Mutating a minibinder against prephenate dehydrogenase

Target, prephenate dehydrogenase from Alteromonadaceae (possibly a single domain): MNQVIDSLKQNLQLLYRKALDADARLDQLSAQGKGKFQQIFPAHAGFGTDNTRFSPYVAEVAEQVLQIEQAIDTPEPELIADTVKKMELLFSTLANFSASLKS

Starting design, a 92-residue minibinder: SDEEDEDLRSILAFVRRIFEQEEDLTPQMIELYLAIFAEILESNPEFRELFADRRESAETNPDVAEFYLNFFLALAEDALEKNPESADFFRQ

The two are predicted to dock like this:
């Protein structure tokens, strides 16, 4: 399980950087009066966080990665699968957001 | 069932495509990793559902594909540590 944990932590660091960049861009758009920002993910996506910025969602995933790392026994497969789902959703949505800015 | 077999084959085709992005993997290593993933998917319905639901995102998004490659490599290598007899399969 050590390599899985290292993989999740490495990708979490990348997500933080992408999220900070995206949130800075959202702040710029908001300051320019350009739009109303909806929540990044709908409630059925499974996040407990509800926010118009990316960083709080990455923080929720970071807490899950910590739970996986601190498991006394083997971490539950459901927790690993949910964490991977959330990380994929973040990578996908951040990429779509970046693409939408180039139009 | 036939529906479950088709889902498994479809998911393994996705996993193969992800591993094929890595130029440093030999065809023999890819086949080993796929055999490991077949066992993981049979034993863990949570991963079967996850990868069935999310594979299309990797096909359209290089960041997602890179994330899955990194995760799949890590998962396969941890599985080999638990069951080193799988690695002996390639010594023939």

The site is largely helical. Target residues V4, I80, A81, V84, M87 and F91 form a nonpolar surface, accompanied by polar Q3, S7 and N11 and charged K18, E78 and E88. The binder covers it with helices 3 and 4. All structures and binding changes here come from computation, with nothing measured. Each step mutates the reference, the best design so far.

Step 1. N70H replaces an asparagine in binder helix 4 that hydrogen-bonds to target S7 and N11. The mutation is predicted to be neutral, so the reference stays. Histidine keeps both partners and adds hydrogen bonds to target Q10 and, through its backbone, to S7. Extra bonds need not pay, perhaps because polar groups must shed water to form them.

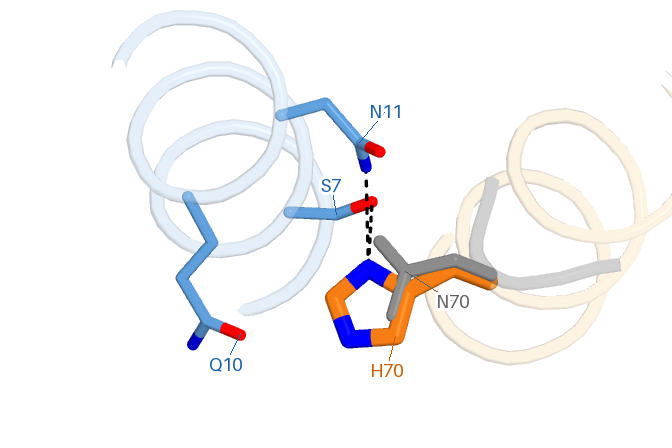
N70H beside target S7, Q10 and N11, with the old side chain gray, the new one orange and target residues blue. These views use one predicted model apiece and draw its polar contacts as dashes; the text follows the consensus of the predictions, so the two can differ.

Step 2. E46A removes a helix 3 glutamate that lies against target E78. The modelled interface improves, and this becomes the reference. Alanine still touches E78, and binder E81 gains a hydrogen bond to target Q3. The likely benefit is relief of repulsion between neighboring negative charges.

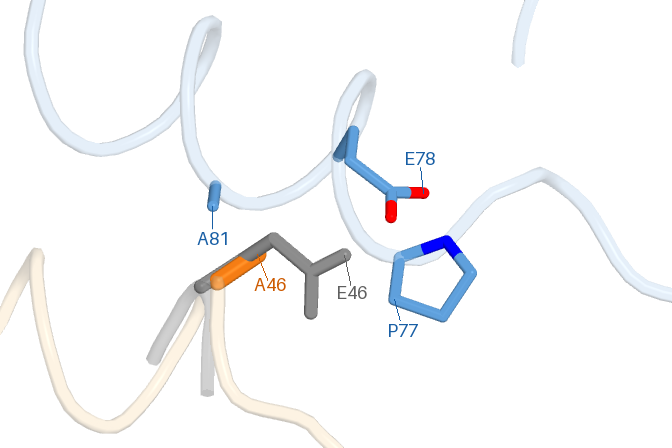
E46A with target P77, E78 and A81.

Step 3. F71M/D78W alters helix 4, where F71 rests on target V4, I80 and V84, and D78 hydrogen-bonds to the backbone of target M1 through V4. Predicted affinity falls, and the pair is dropped. Methionine moves to target S7 and L8, while tryptophan touches target M1, V4 and T74 without the hydrogen bonds. Either the vacated nonpolar patch or the lost bonds could be responsible.

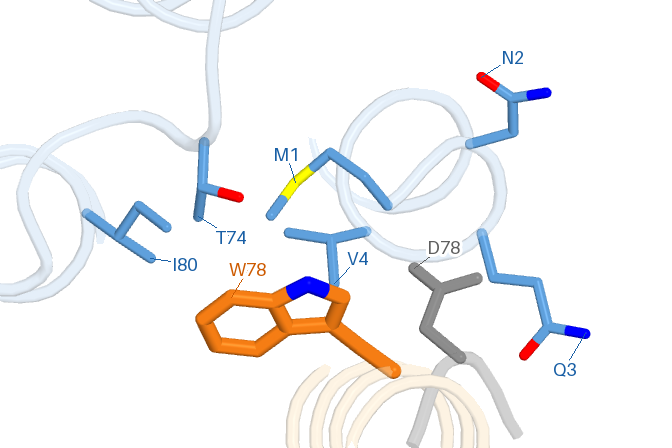
D78W with target M1 through V4, T74 and I80.

Step 4. F67Y/D78Y changes that same aspartate and a helix 4 phenylalanine nestled among target N11, V84, M87, E88 and F91. This design is expected to be a much weaker binder. Y67 keeps those neighbors and hydrogen-bonds to the V84 backbone; Y78 touches target M1 and V4 but makes no hydrogen bonds. Burying a hydroxyl may be costly, as may losing an aspartate suited to the exposed backbone NH groups at a helix start.

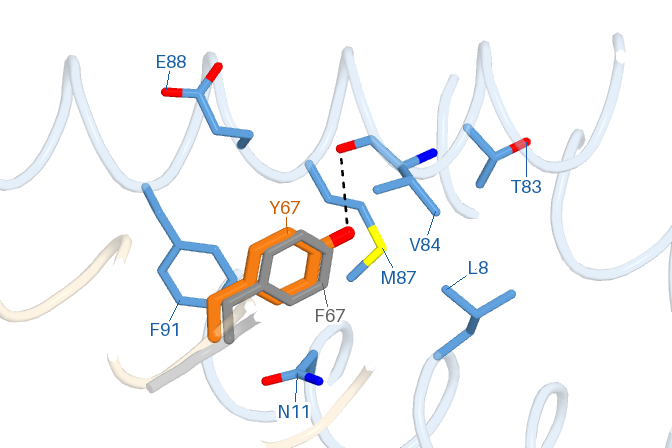
F67Y amid target N11, V84, M87, E88 and F91.

Step 5. F71N/E77F replaces the ring covering target V4, I80 and V84, and a helix 4 glutamate touching target Q3. The predicted effect is strongly negative. The binder cannot be placed reliably, so new contacts are unknown. A small polar residue facing a nonpolar patch is a plausible cause, though E77F may contribute.

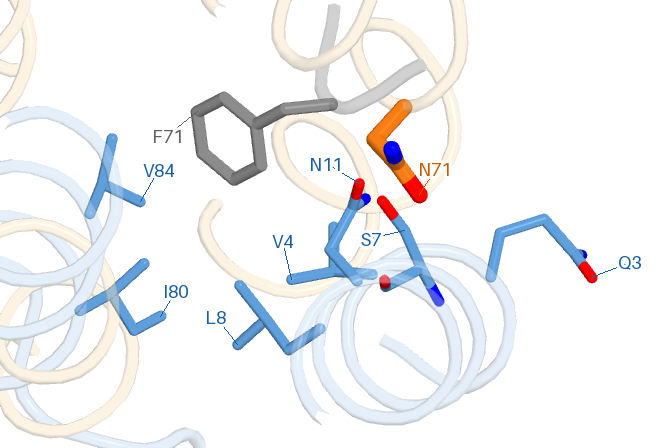
F71N, overlaid on the earlier pose, with target V4, I80 and V84.

Step 6. N70L revisits the asparagine bonded to target S7 and N11. The modelled interface deteriorates sharply. Leucine leans against target S7 and Q10 but cannot make side-chain hydrogen bonds, and binder D78 loses its bond to the target N2 backbone. Since histidine is tolerated, polarity appears to matter more here than size.

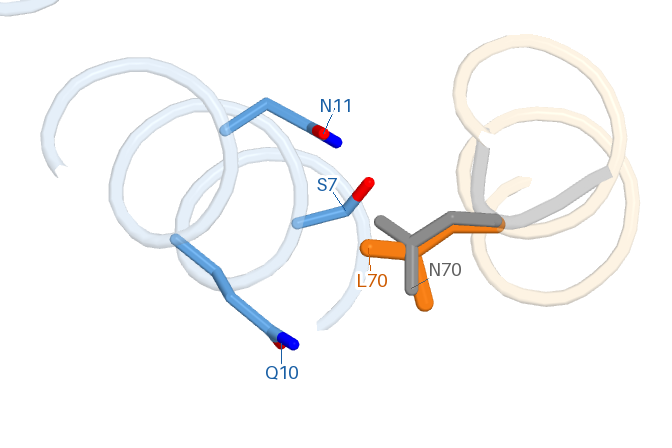
N70L beside target S7, Q10 and N11.

Step 7. N44F/D63Y replaces a loop asparagine touching target P77 and a helix 4 aspartate salt-bridged to target K18. Predicted affinity falls steeply. Neither ring finds a lasting contact, and the binder shifts: its F47 leaves target I80 and A81, while its L50 reaches P77 and E78. Losing either original contact might unsettle the pose.

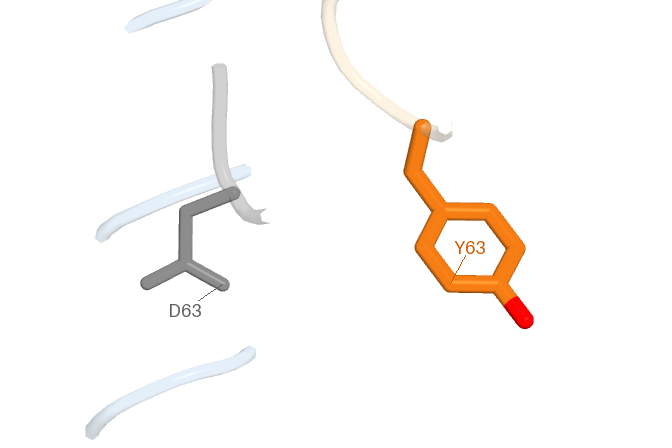
D63Y, with the old binder overlaid on the new pose and no target residue near enough to draw.

Step 8. R54G/N70S removes a helix 3 arginine that contacts target L89 and salt-bridges to E88, and shortens the asparagine bonded to target S7 and N11. The pair is predicted to be beneficial and joins E46A in the reference. Glycine only grazes E88, which gains a hydrogen bond from binder Y68. Serine keeps both partners and adds a backbone bond to S7, although binder D78 loses some contact with target M1 and N2. Serine may fit the polar patch neatly, or removing arginine may free E88 for Y68; neither mutation is tested alone.

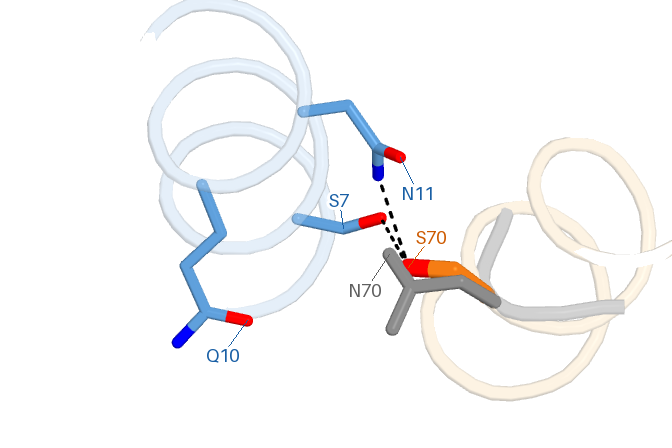
N70S with target S7, Q10 and N11.

Step 9. D5E lengthens an acidic residue in helix 1 that has no persistent contact with the target. Predicted affinity is about unchanged, and the reference stands. Glutamate also stays clear of the target, while binder E77 slips off target Q3. A conservative change away from the site probably has little to act on.

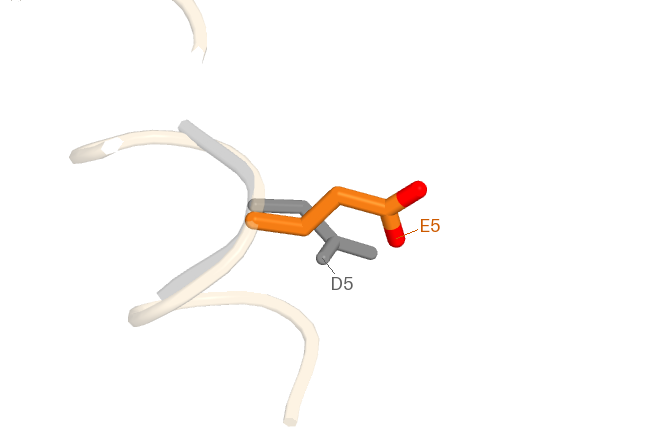
D5E, with no target residue near enough to draw.

Step 10. N44H changes only the loop residue touching target P77. The mutation is predicted to be strongly deleterious. Histidine loses that contact, and binder Y68 loses its hydrogen bond to target E88, although binder F71 and L75 gain nonpolar contacts. Both rings tried at position 44 lose P77, suggesting that the loop needs asparagine's size or backbone preferences.

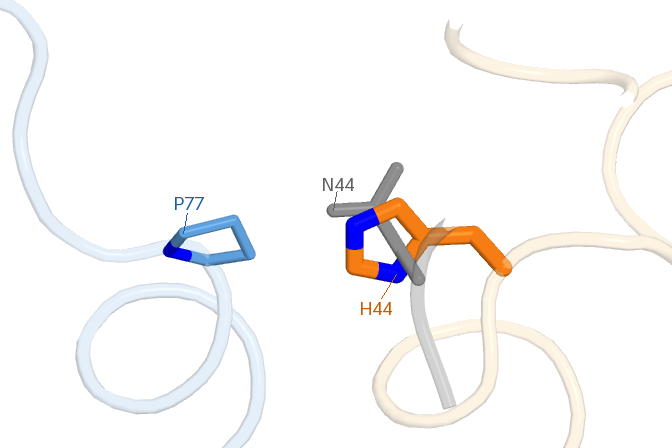
N44H with target P77.

Step 11. A46W/F71Y enlarges the alanine beside target E78 and adds a hydroxyl to the ring on target V4, I80 and V84. The modelled interface deteriorates markedly. Tryptophan lies against target P77 and A81, and binder N44 loses P77; tyrosine keeps V4 and V84 but loses I80. Crowding near the loop and a hydroxyl on a nonpolar patch are both plausible costs.

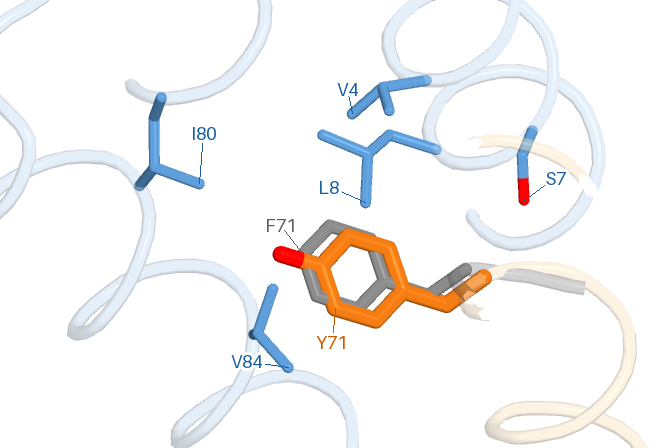
F71Y with target V4, S7, L8, I80 and V84.

Step 12. F67Y/E77L changes the ring among target N11, V84, M87, E88 and F91, and the glutamate against target Q3. The result is expected to be a far weaker binder, and no dependable pose emerges. Both designs containing Y67 fare badly, which casts suspicion on the hydroxyl, but each carries another mutation.

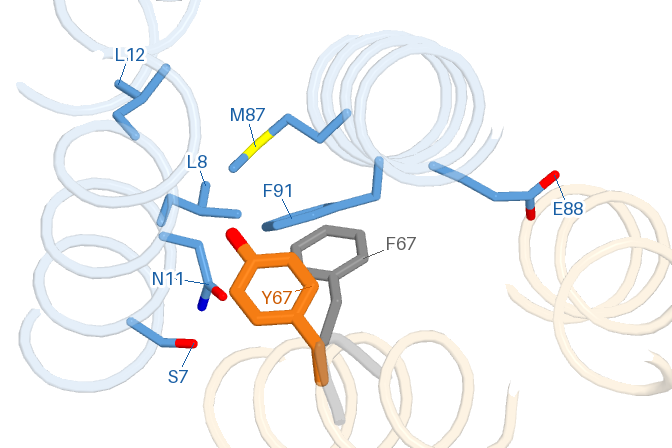
F67Y, overlaid on the earlier pose, with target N11, M87, E88 and F91.

Step 13. L73P/L75P replaces two helix 4 leucines: L73 makes no regular target contact, and L75 just brushes target V4. The predicted effect is severely negative, and the binder's placement becomes uncertain. Proline lacks the backbone NH needed for helical hydrogen bonding, so the pair probably distorts the helix carrying much of the interface.

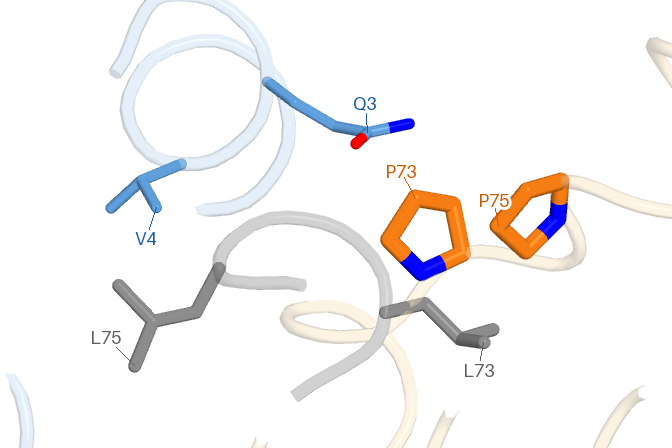
L73P/L75P near target Q3 and V4.

Step 14. A74L/E77Q alters a helix 4 alanine tucked against target Q3 and V4, and the glutamate touching Q3. Predicted affinity drops substantially. Leucine trades V4 for target S7, glutamine scarcely reaches Q3, and binder S70 loses its hydrogen bonds to S7. The bulkier leucine may wedge the helices apart, although E77Q cannot be excluded.

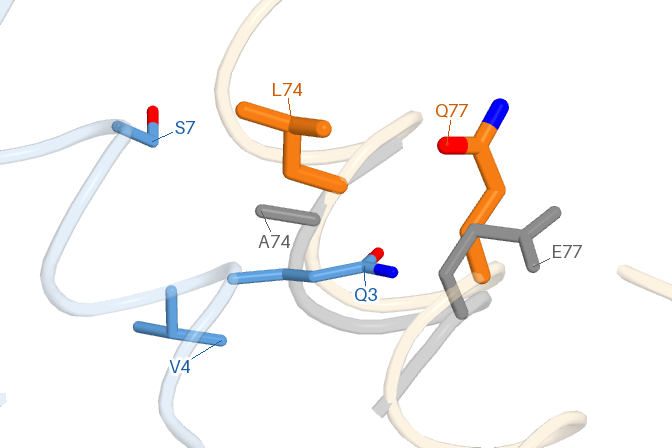
A74L/E77Q with target Q3, V4 and S7.

Step 15. Y68E/L73V replaces a helix 4 tyrosine that touches target V84 and hydrogen-bonds to E88, along with a leucine outside the interface. The pair is predicted to be highly deleterious, leaving no trustworthy pose. Glutamate would put negative charge near E88 and uncover V84, while valine is a poorer helix former than leucine. Either could contribute.

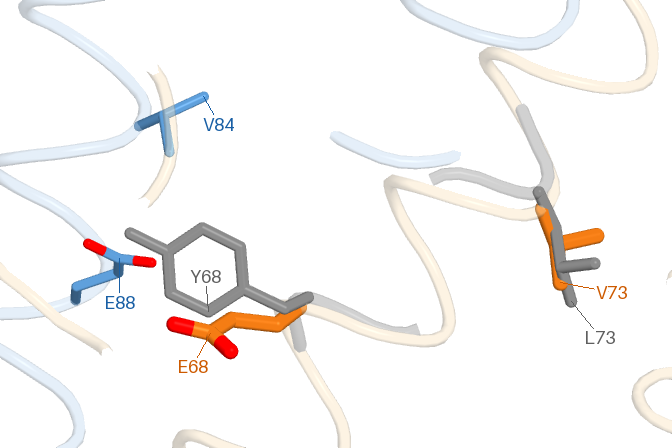
Y68E/L73V near target V84 and E88.

Step 16. E81M replaces the helix 4 glutamate hydrogen-bonded to target Q3. The predicted effect is neutral, and the reference is retained. Methionine lies against Q3, while binder L75 and D78 regain contacts with the target's first residues. These may offset the lost hydrogen bond.

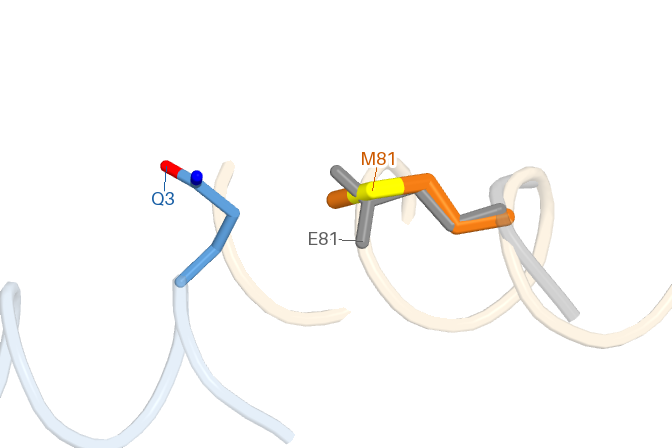
E81M with target Q3.

The best design is the reference from step 8, carrying E46A/R54G/N70S. It is expected to be a much stronger binder than the start, and its interface is predicted with confidence.

Final design: SDEEDEDLRSILAFVRRIFEQEEDLTPQMIELYLAIFAEILESNPAFRELFADGRESAETNPDVAEFYLSFFLALAEDALEKNPESADFFRQ

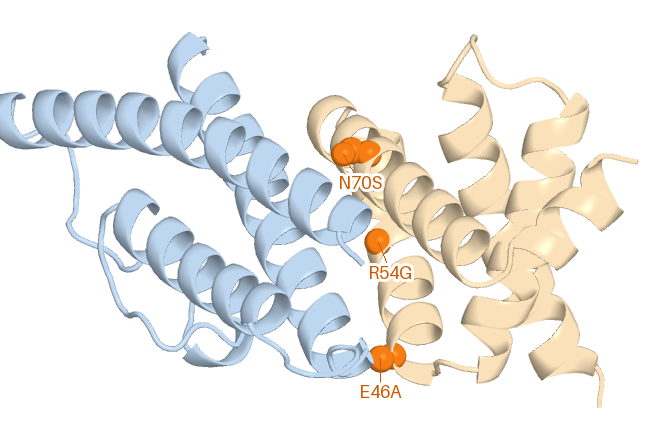
The final complex, with the target pale blue, the binder pale orange and side chains that differ from the start as orange spheres.

For this target, the predictions favor a nonpolar center with fitted polar edges. Binder F67 and F71 cover the surface around target V4, I80, V84, M87 and F91, supported by F47, L50 and V64, which are never mutated. Binder Y68 bridges target V84 and E88. Every replacement of F67, Y68 or F71 accompanies a predicted loss, though always alongside another mutation.

At the edges, the predictions favor a hydrogen-bonding side chain at binder position 70 for target S7 and N11, a small uncharged residue at 46 beside target E78, and asparagine at 44. More tentatively, they favor alanine at 74, glutamate at 77, and aspartates at 63 for target K18 and at 78 for the target's N-terminal backbone. Positions 5 and 81 tolerate the changes tried, and R54 can go when paired with N70S. They disfavor negative charge facing target E78 and probably E88, leucine at 70, rings at 44, and prolines within helix 4.